Interviewer: The target is a CRM domain-containing protein from Verrucomicrobiota: MDEPKPLTGAEKKELRGIAQRLKPHVHIGKQGLSETVLAEIEMALTKNGLIKIRFDADRTWIKQYAAEIAQKTQSEHVGGVGKVGIFFRDMPEED

The starting binder is a nanobody: QVQLVESGGGLVQAGGSLRLSCAASGSTSSIILMGWYRQAPGKQRELVAAIFNRVPVEYGDFVKGRFTISRGNAKNTVYLQMNSLSVEDTAVYYCAAETIDAPGDEFDYWGQGTQVTVSS

This is the structural model for those sequences.
């Protein structure tokens, strides 16, 4: 099982720059990460490798949600400002 | 140092589909981002789609799920699948690449363009 290599700092910076122009793909309300919300996140990542999520939560909960999203969708949390998180998921190189 | 060659353009009726291809050659290991732009008569060039590694990362608002950018088996080839075409999609379509050496965050290599014409 090949693990994808982590993004470099330069790559994360590029992806954050692109994400500034994006509208949020998913909004997480006060009910948090339901199965329905996780399915919406998964569908968004399948369509775009880079997504923006808006959280209706305080800072401590946003950190926990971001870690859970990254783990469950096997994506990388590449940044965020305020109540926004940015997530990226690539495909592993075949060879 | 990078050359981009587009193909797949042509004449198609509204509602139809086309698949554009872009082959990159030269110093391709320096490419960090590839994309498609289009320019219709009397309009400014606008982003259609961008791909980072093997995944799409941006689509223009006008795309509305009709177009898909992807990378081919050869990592130096990028495709644009265009479905549900309308006359407003008539334009010259350009392949573009941004290398790690590019000044700022601009695409620094461009193909010659391929014409897409959609008839009603």
């Amino acid at each position: 099982m090949d693990e994808p290599k982590p993004l470099t700092g330069a790559e994360k910076k590029e992806l954050r720059g692109i994400a500034q122009r994006l509208k949020p793909h998913v909004h997480i309300g006060k009910q948090g990460l339901s199965e329905t919300v996780l399915a919406e996140i998964e569908m968004a990542l399948t369509k775009n490798g880079l997504i923006k999520i808006r959280f209706d939560a305080d800072r401590t909960w946003i950190k926990q949600y971001a870690a859970e999203i990254a783990q469950k969708t096997q994506s990388e949390h590449v940044g965020g400002v305020g109540k926004v998180g940015i997530f990226f998921r690539d495909m592993p190189e075949e060879d | 140092q990078v050359q981009l060659v587009e193909s797949g353009g042509g004449l198609v009726q509204a509602g139809g589909s086309l698949r554009l291809s872009c082959a990159a050659s030269g110093s391709t290991s320096s490419i960090i981002l590839m994309g498609w732009y289009r320019q219709a008569p009397g309009k400014q060039r606008e982003l259609v789609a961008a791909i980072f590694n093997r995944v799409p990362v941006e689509y223009g608002d006008f795309v509305k799920g009709r177009f898909t950018i992807s990378r081919g088996n050869a990592k130096n080839t990028v495709y644009l699948q265009m479905n549900s075409l309308s006359v407003e999609d008539t334009a010259v379509y350009y392949c573009a690449a941004e290398t790690i050496d590019a000044p700022g965050d601009e695409f620094d290599y461009w193909g010659q363009g391929t014409q897409v014409t959609v008839s009603s």

Where do they meet?

Designer: On the target's helical face around E11, E14, I18 and R21, strand residues L50 and F88, and nearby loops, including D90 to E93. Numbering runs sequentially along each chain, without an antibody scheme. The structures are modelled, so every effect on binding is a prediction rather than a measurement.

Interviewer: The first trial is E98K. The binder's E98, in CDR3, sits near the target's E14.

Designer: This is predicted to boost binding greatly, and becomes the baseline. K98 rests against E14 in a salt bridge, probably turning repulsion into attraction. The binder's R54 also gains a salt bridge to target D90.

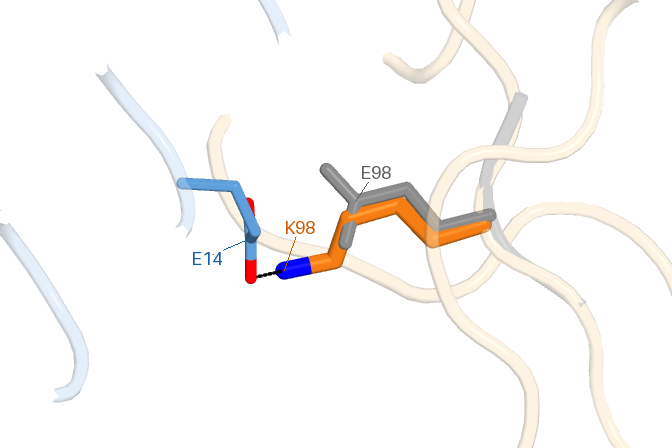
E98K beside target E14, with the old side chain gray, the new one orange and target residues blue. These views use one predicted model apiece and draw its polar contacts as dashes; a bond that most other predictions lack is treated as absent in the text.

Interviewer: What about R54K in CDR2? The arginine pairs with target D90 and E93 and lies along M91 and P92.

Designer: It is predicted to diminish binding. Lysine keeps the E93 salt bridge but loses the D90 bridge and the P92 contact. Arginine's broader charged group seems better at spanning both acids.

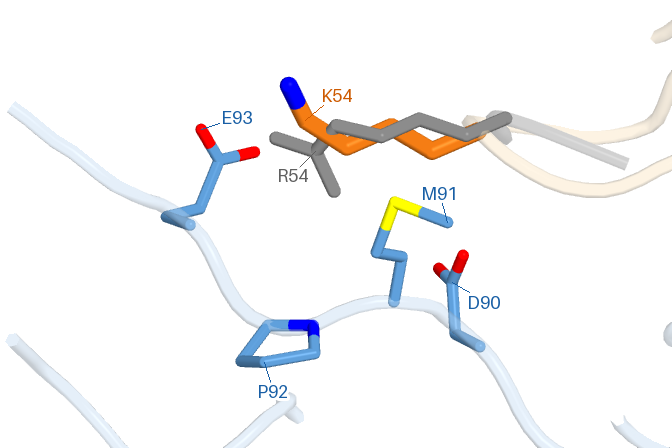
R54K with target D90, M91, P92 and E93.

Interviewer: And F52K+V55Y? In CDR2, F52 touches target L7, E11, L15 and F88, while V55 meets G49, F88, D90 and M91.

Designer: The pair is predicted to diminish binding sharply. No reliable arrangement emerges. A charge among nonpolar residues or crowding by tyrosine could be responsible.

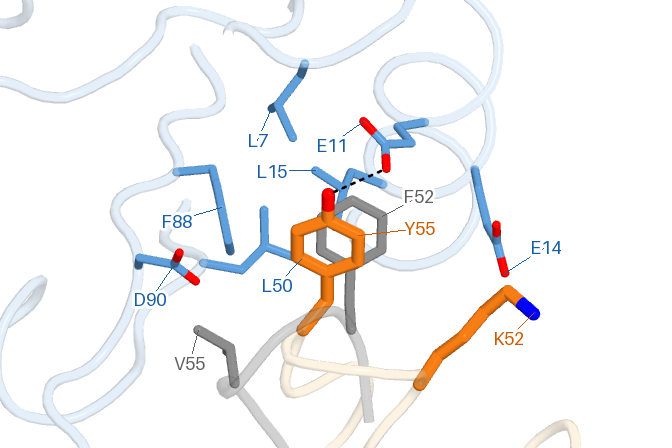
F52K+V55Y near target L7, L15, F88 and D90.

Interviewer: L33F+F52H changes that phenylalanine again, plus a CDR1 leucine grazing target E14 and I18.

Designer: Predicted binding is greatly diminished, and the binder's placement is uncertain. Histidine may be too polar for the patch, though the bulkier F33 could contribute.

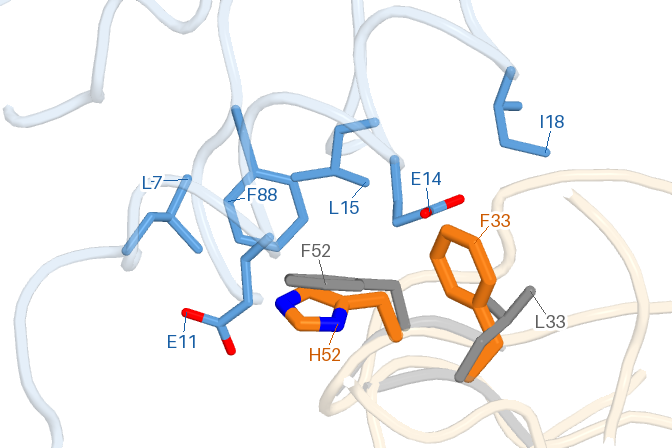
L33F+F52H near target E14, L15, I18 and F88.

Interviewer: How does F52R+R54E fare, altering the contacts with the target's nonpolar patch and acidic loop?

Designer: It is predicted to diminish binding severely, with no dependable pose. Plausibly R52 buries a charge while E54 repels target D90 and E93, but their effects aren't separable.

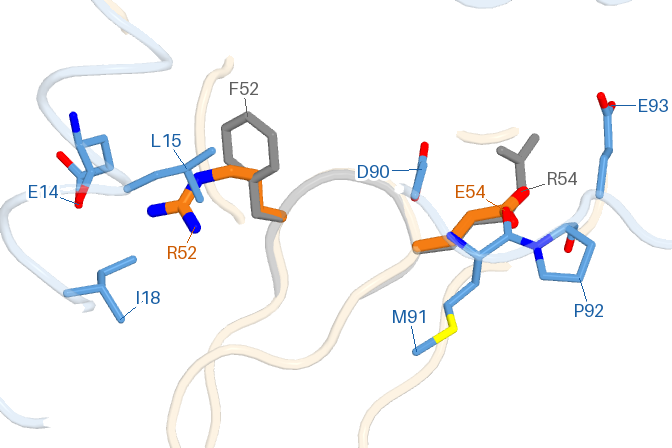
F52R+R54E laid onto the baseline pose, near target L15, D90 and E93.

Interviewer: F52I+K98R replaces the same ring and the lysine paired with target E14.

Designer: Together they are predicted to diminish binding strongly. R98 keeps the salt bridge, whereas I52 touches target E14 and L15 and loses L7, E11 and F88. That lost coverage is the likelier cause.

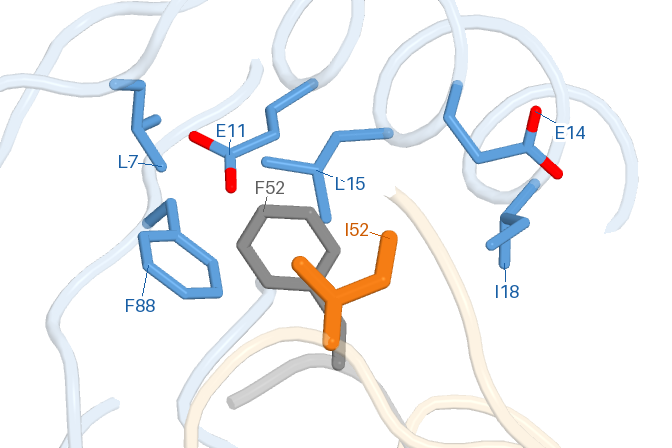
F52I with target L7, E11, E14, L15 and F88.

Interviewer: Next is I32H+E58W. I32 in CDR1 leans on target E14, and E58 in CDR2 forms a salt bridge with R21.

Designer: Modelled binding is greatly diminished. H32 only brushes target E11 and E14, and W58 lies against R21 and L22 without the charge pairing. The binder's R54 also loses its bonds to D90. New contacts apparently don't compensate.

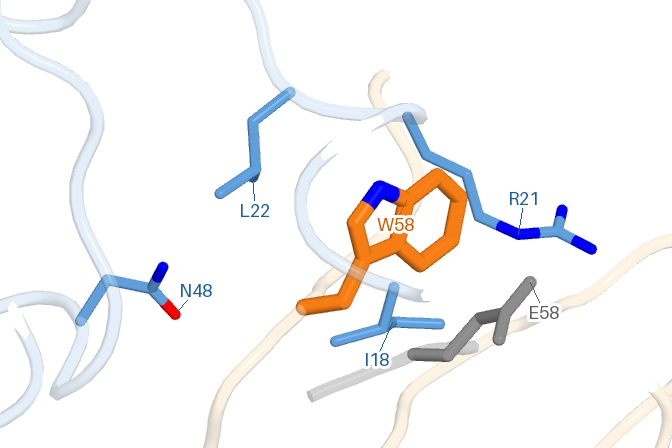
E58W with target I18, R21, L22 and N48.

Interviewer: What of V57F+K98N? V57 in CDR2 touches target I18, and K98 pairs with E14.

Designer: These are predicted to diminish binding markedly. F57 still meets I18, but neutral N98 hardly reaches E14. The missing salt bridge is a likely cause, although F57 may also cost something.

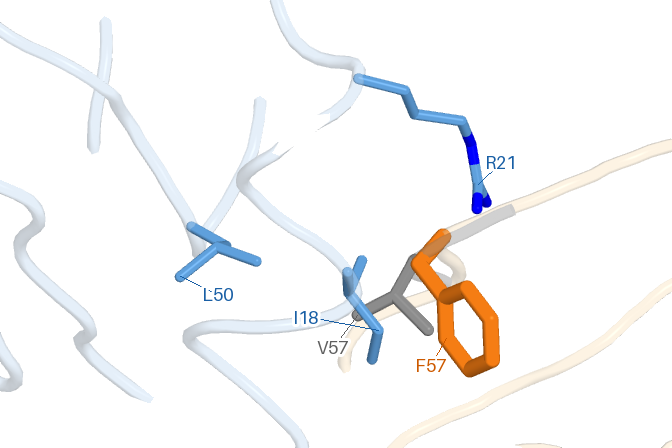
V57F with target I18, R21 and L50.

Interviewer: E58D+I100E shortens the acid facing target R21 and changes a CDR3 residue skimming A10.

Designer: This is predicted to boost binding, and both substitutions join E98K in the baseline. D58 keeps the salt bridge and E100 still just skims A10, so the contacts don't explain the gain.

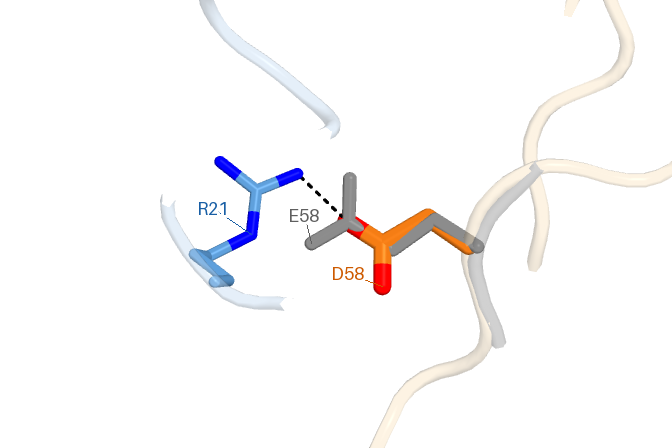
E58D with target R21.

Interviewer: And F52L+V57E, at the ring against target L15 and F88 and the valine against I18?

Designer: It is predicted to diminish binding steeply, leaving no trustworthy pose. Leucine may underfill the ring's space, and glutamate may suit its nonpolar neighbour poorly.

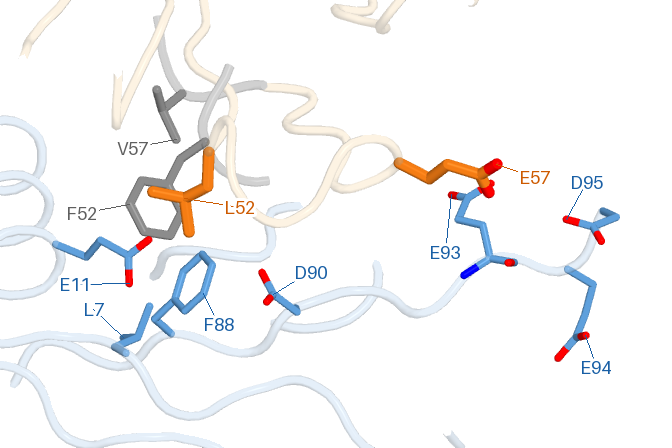
F52L+V57E with target L7, E11, F88, D90 and E93.

Interviewer: V55L+D58Y enlarges the valine beside target F88 and M91, and replaces the acid paired with R21.

Designer: Expected binding is greatly diminished, and the binder shifts. L55 loses M91, while Y58 trades the salt bridge for contact with I18, R21 and L22. The binder's R54 loses its bonds to D90, suggesting that added bulk displaces CDR2.

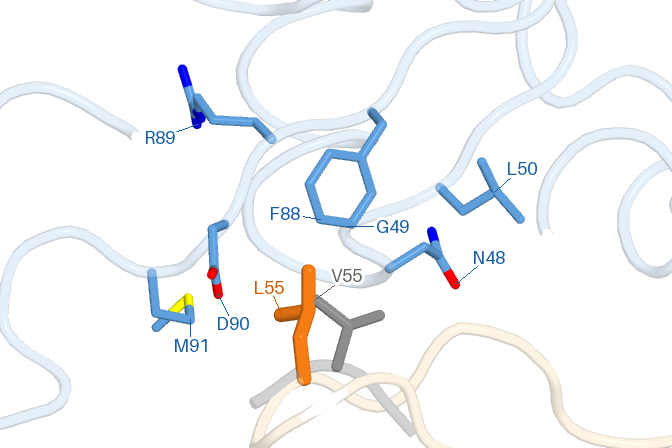
V55L with target G49, F88, D90 and M91.

Interviewer: What does V57L do alone, at the contact with target I18?

Designer: It is predicted to diminish binding, even though leucine keeps I18 and adds target L50. The contacts give no clear reason; perhaps a compact side chain fits more easily.

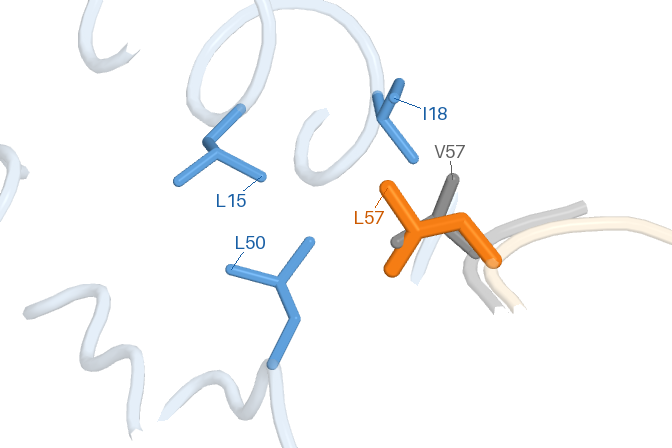
V57L with target L15, I18 and L50.

Interviewer: Then N53Y? This CDR2 asparagine hydrogen-bonds to target D90.

Designer: Predicted binding is essentially unchanged, so the baseline stays. Tyrosine touches target L7, E11 and D90, and hydrogen-bonds to E11 instead, seemingly an even trade.

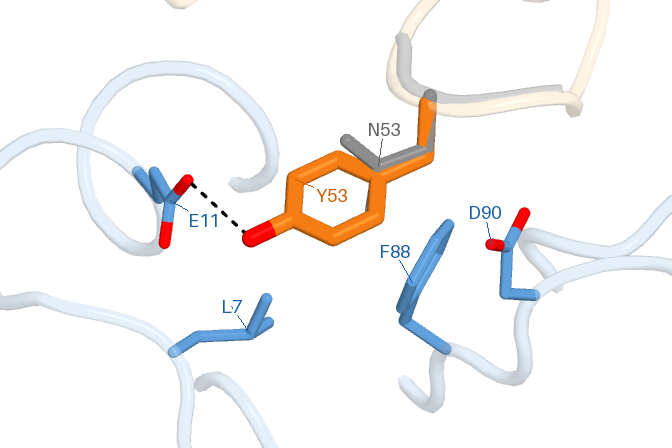
N53Y with target L7, E11, F88 and D90.

Interviewer: How about I32F? In the current baseline, I32 sits against target E11 and E14.

Designer: That substitution is predicted to diminish binding greatly. Phenylalanine meets the same residues, so the contacts leave this unexplained. Its rigid ring may fit less well than a branched chain.

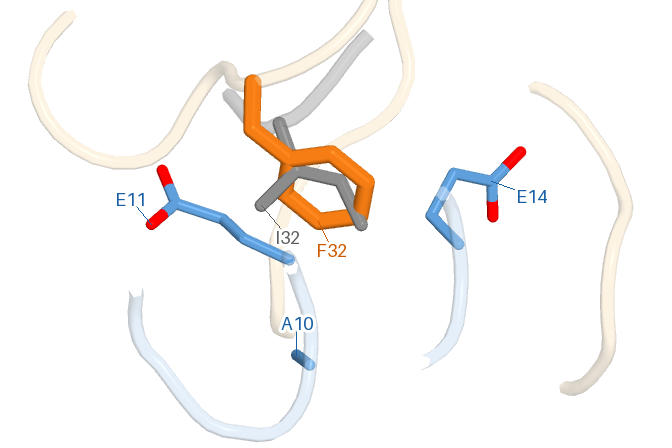
I32F with target A10, E11 and E14.

Interviewer: L33H+K98Y changes two residues touching target E14, the lysine through a salt bridge.

Designer: They are predicted to diminish binding heavily, and no pose is convincing. Tyrosine can't supply the positive charge, which probably matters, but histidine's share is unknown.

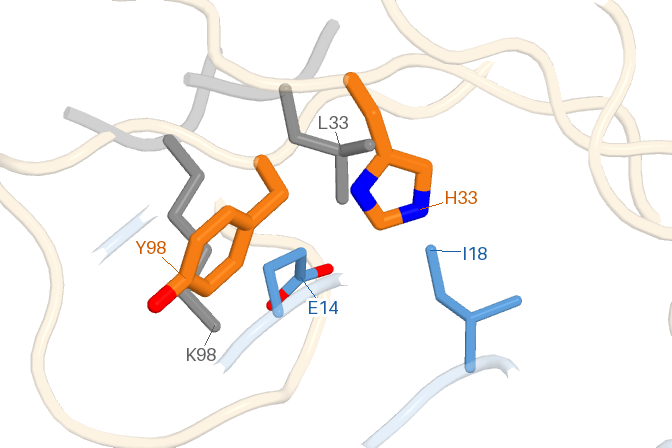
L33H+K98Y with target E14 and I18.

Interviewer: And N53R+D108N? N53 bonds to target D90, while D108 in CDR3 has no lasting target contact.

Designer: The pair is predicted to boost binding and is carried forward. R53 forms a salt bridge with target E11, hydrogen-bonds to the K5 and P6 backbone, and touches F88 and D90. N108 still makes no steady contact. R53 offers the visible explanation, but removing an acid may also help against this acidic site.

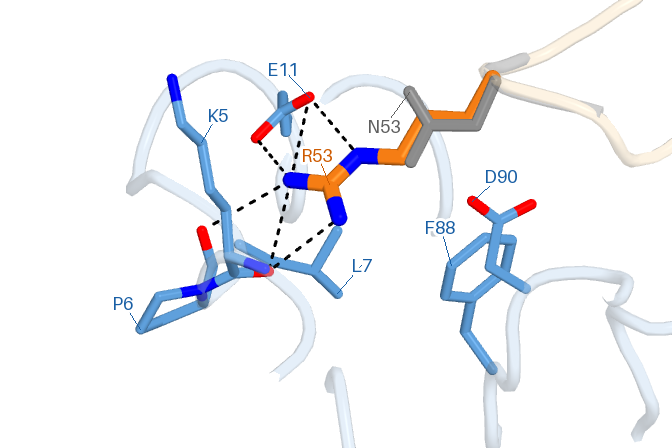
N53R with target K5, P6, E11, F88 and D90.

Interviewer: Which design ranks best overall?

Designer: The one carrying N53R+E58D+E98K+I100E+D108N, which is predicted to boost binding greatly over the start, with a confidently modelled interface: QVQLVESGGGLVQAGGSLRLSCAASGSTSSIILMGWYRQAPGKQRELVAAIFRRVPVDYGDFVKGRFTISRGNAKNTVYLQMNSLSVEDTAVYYCAAKTEDAPGDEFNYWGQGTQVTVSS

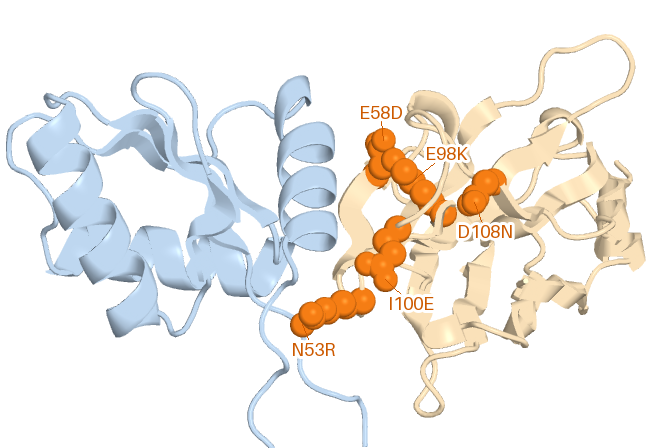
The final complex, target pale blue and binder pale orange, with side chains that differ from the start as orange spheres.

Interviewer: So what does this target want from a binder?

Designer: The predictions favor a nonpolar centre with complementary charges around it. On the binder, that means F52 against the target's L7, L15 and F88, compact valines at 55 and 57, and isoleucine at 32. Around them, they favor K98 facing target E14, R54 along the D90 loop, probably R53 facing E11, and an acid at 58 facing R21.

They disfavor an acid at binder position 98, lysine at 54, leucine at 57 and a ring at 32. Replacing F52, neutralizing 98 or putting aromatics at 58 also looks unfavorable, though those changes appear only alongside other substitutions.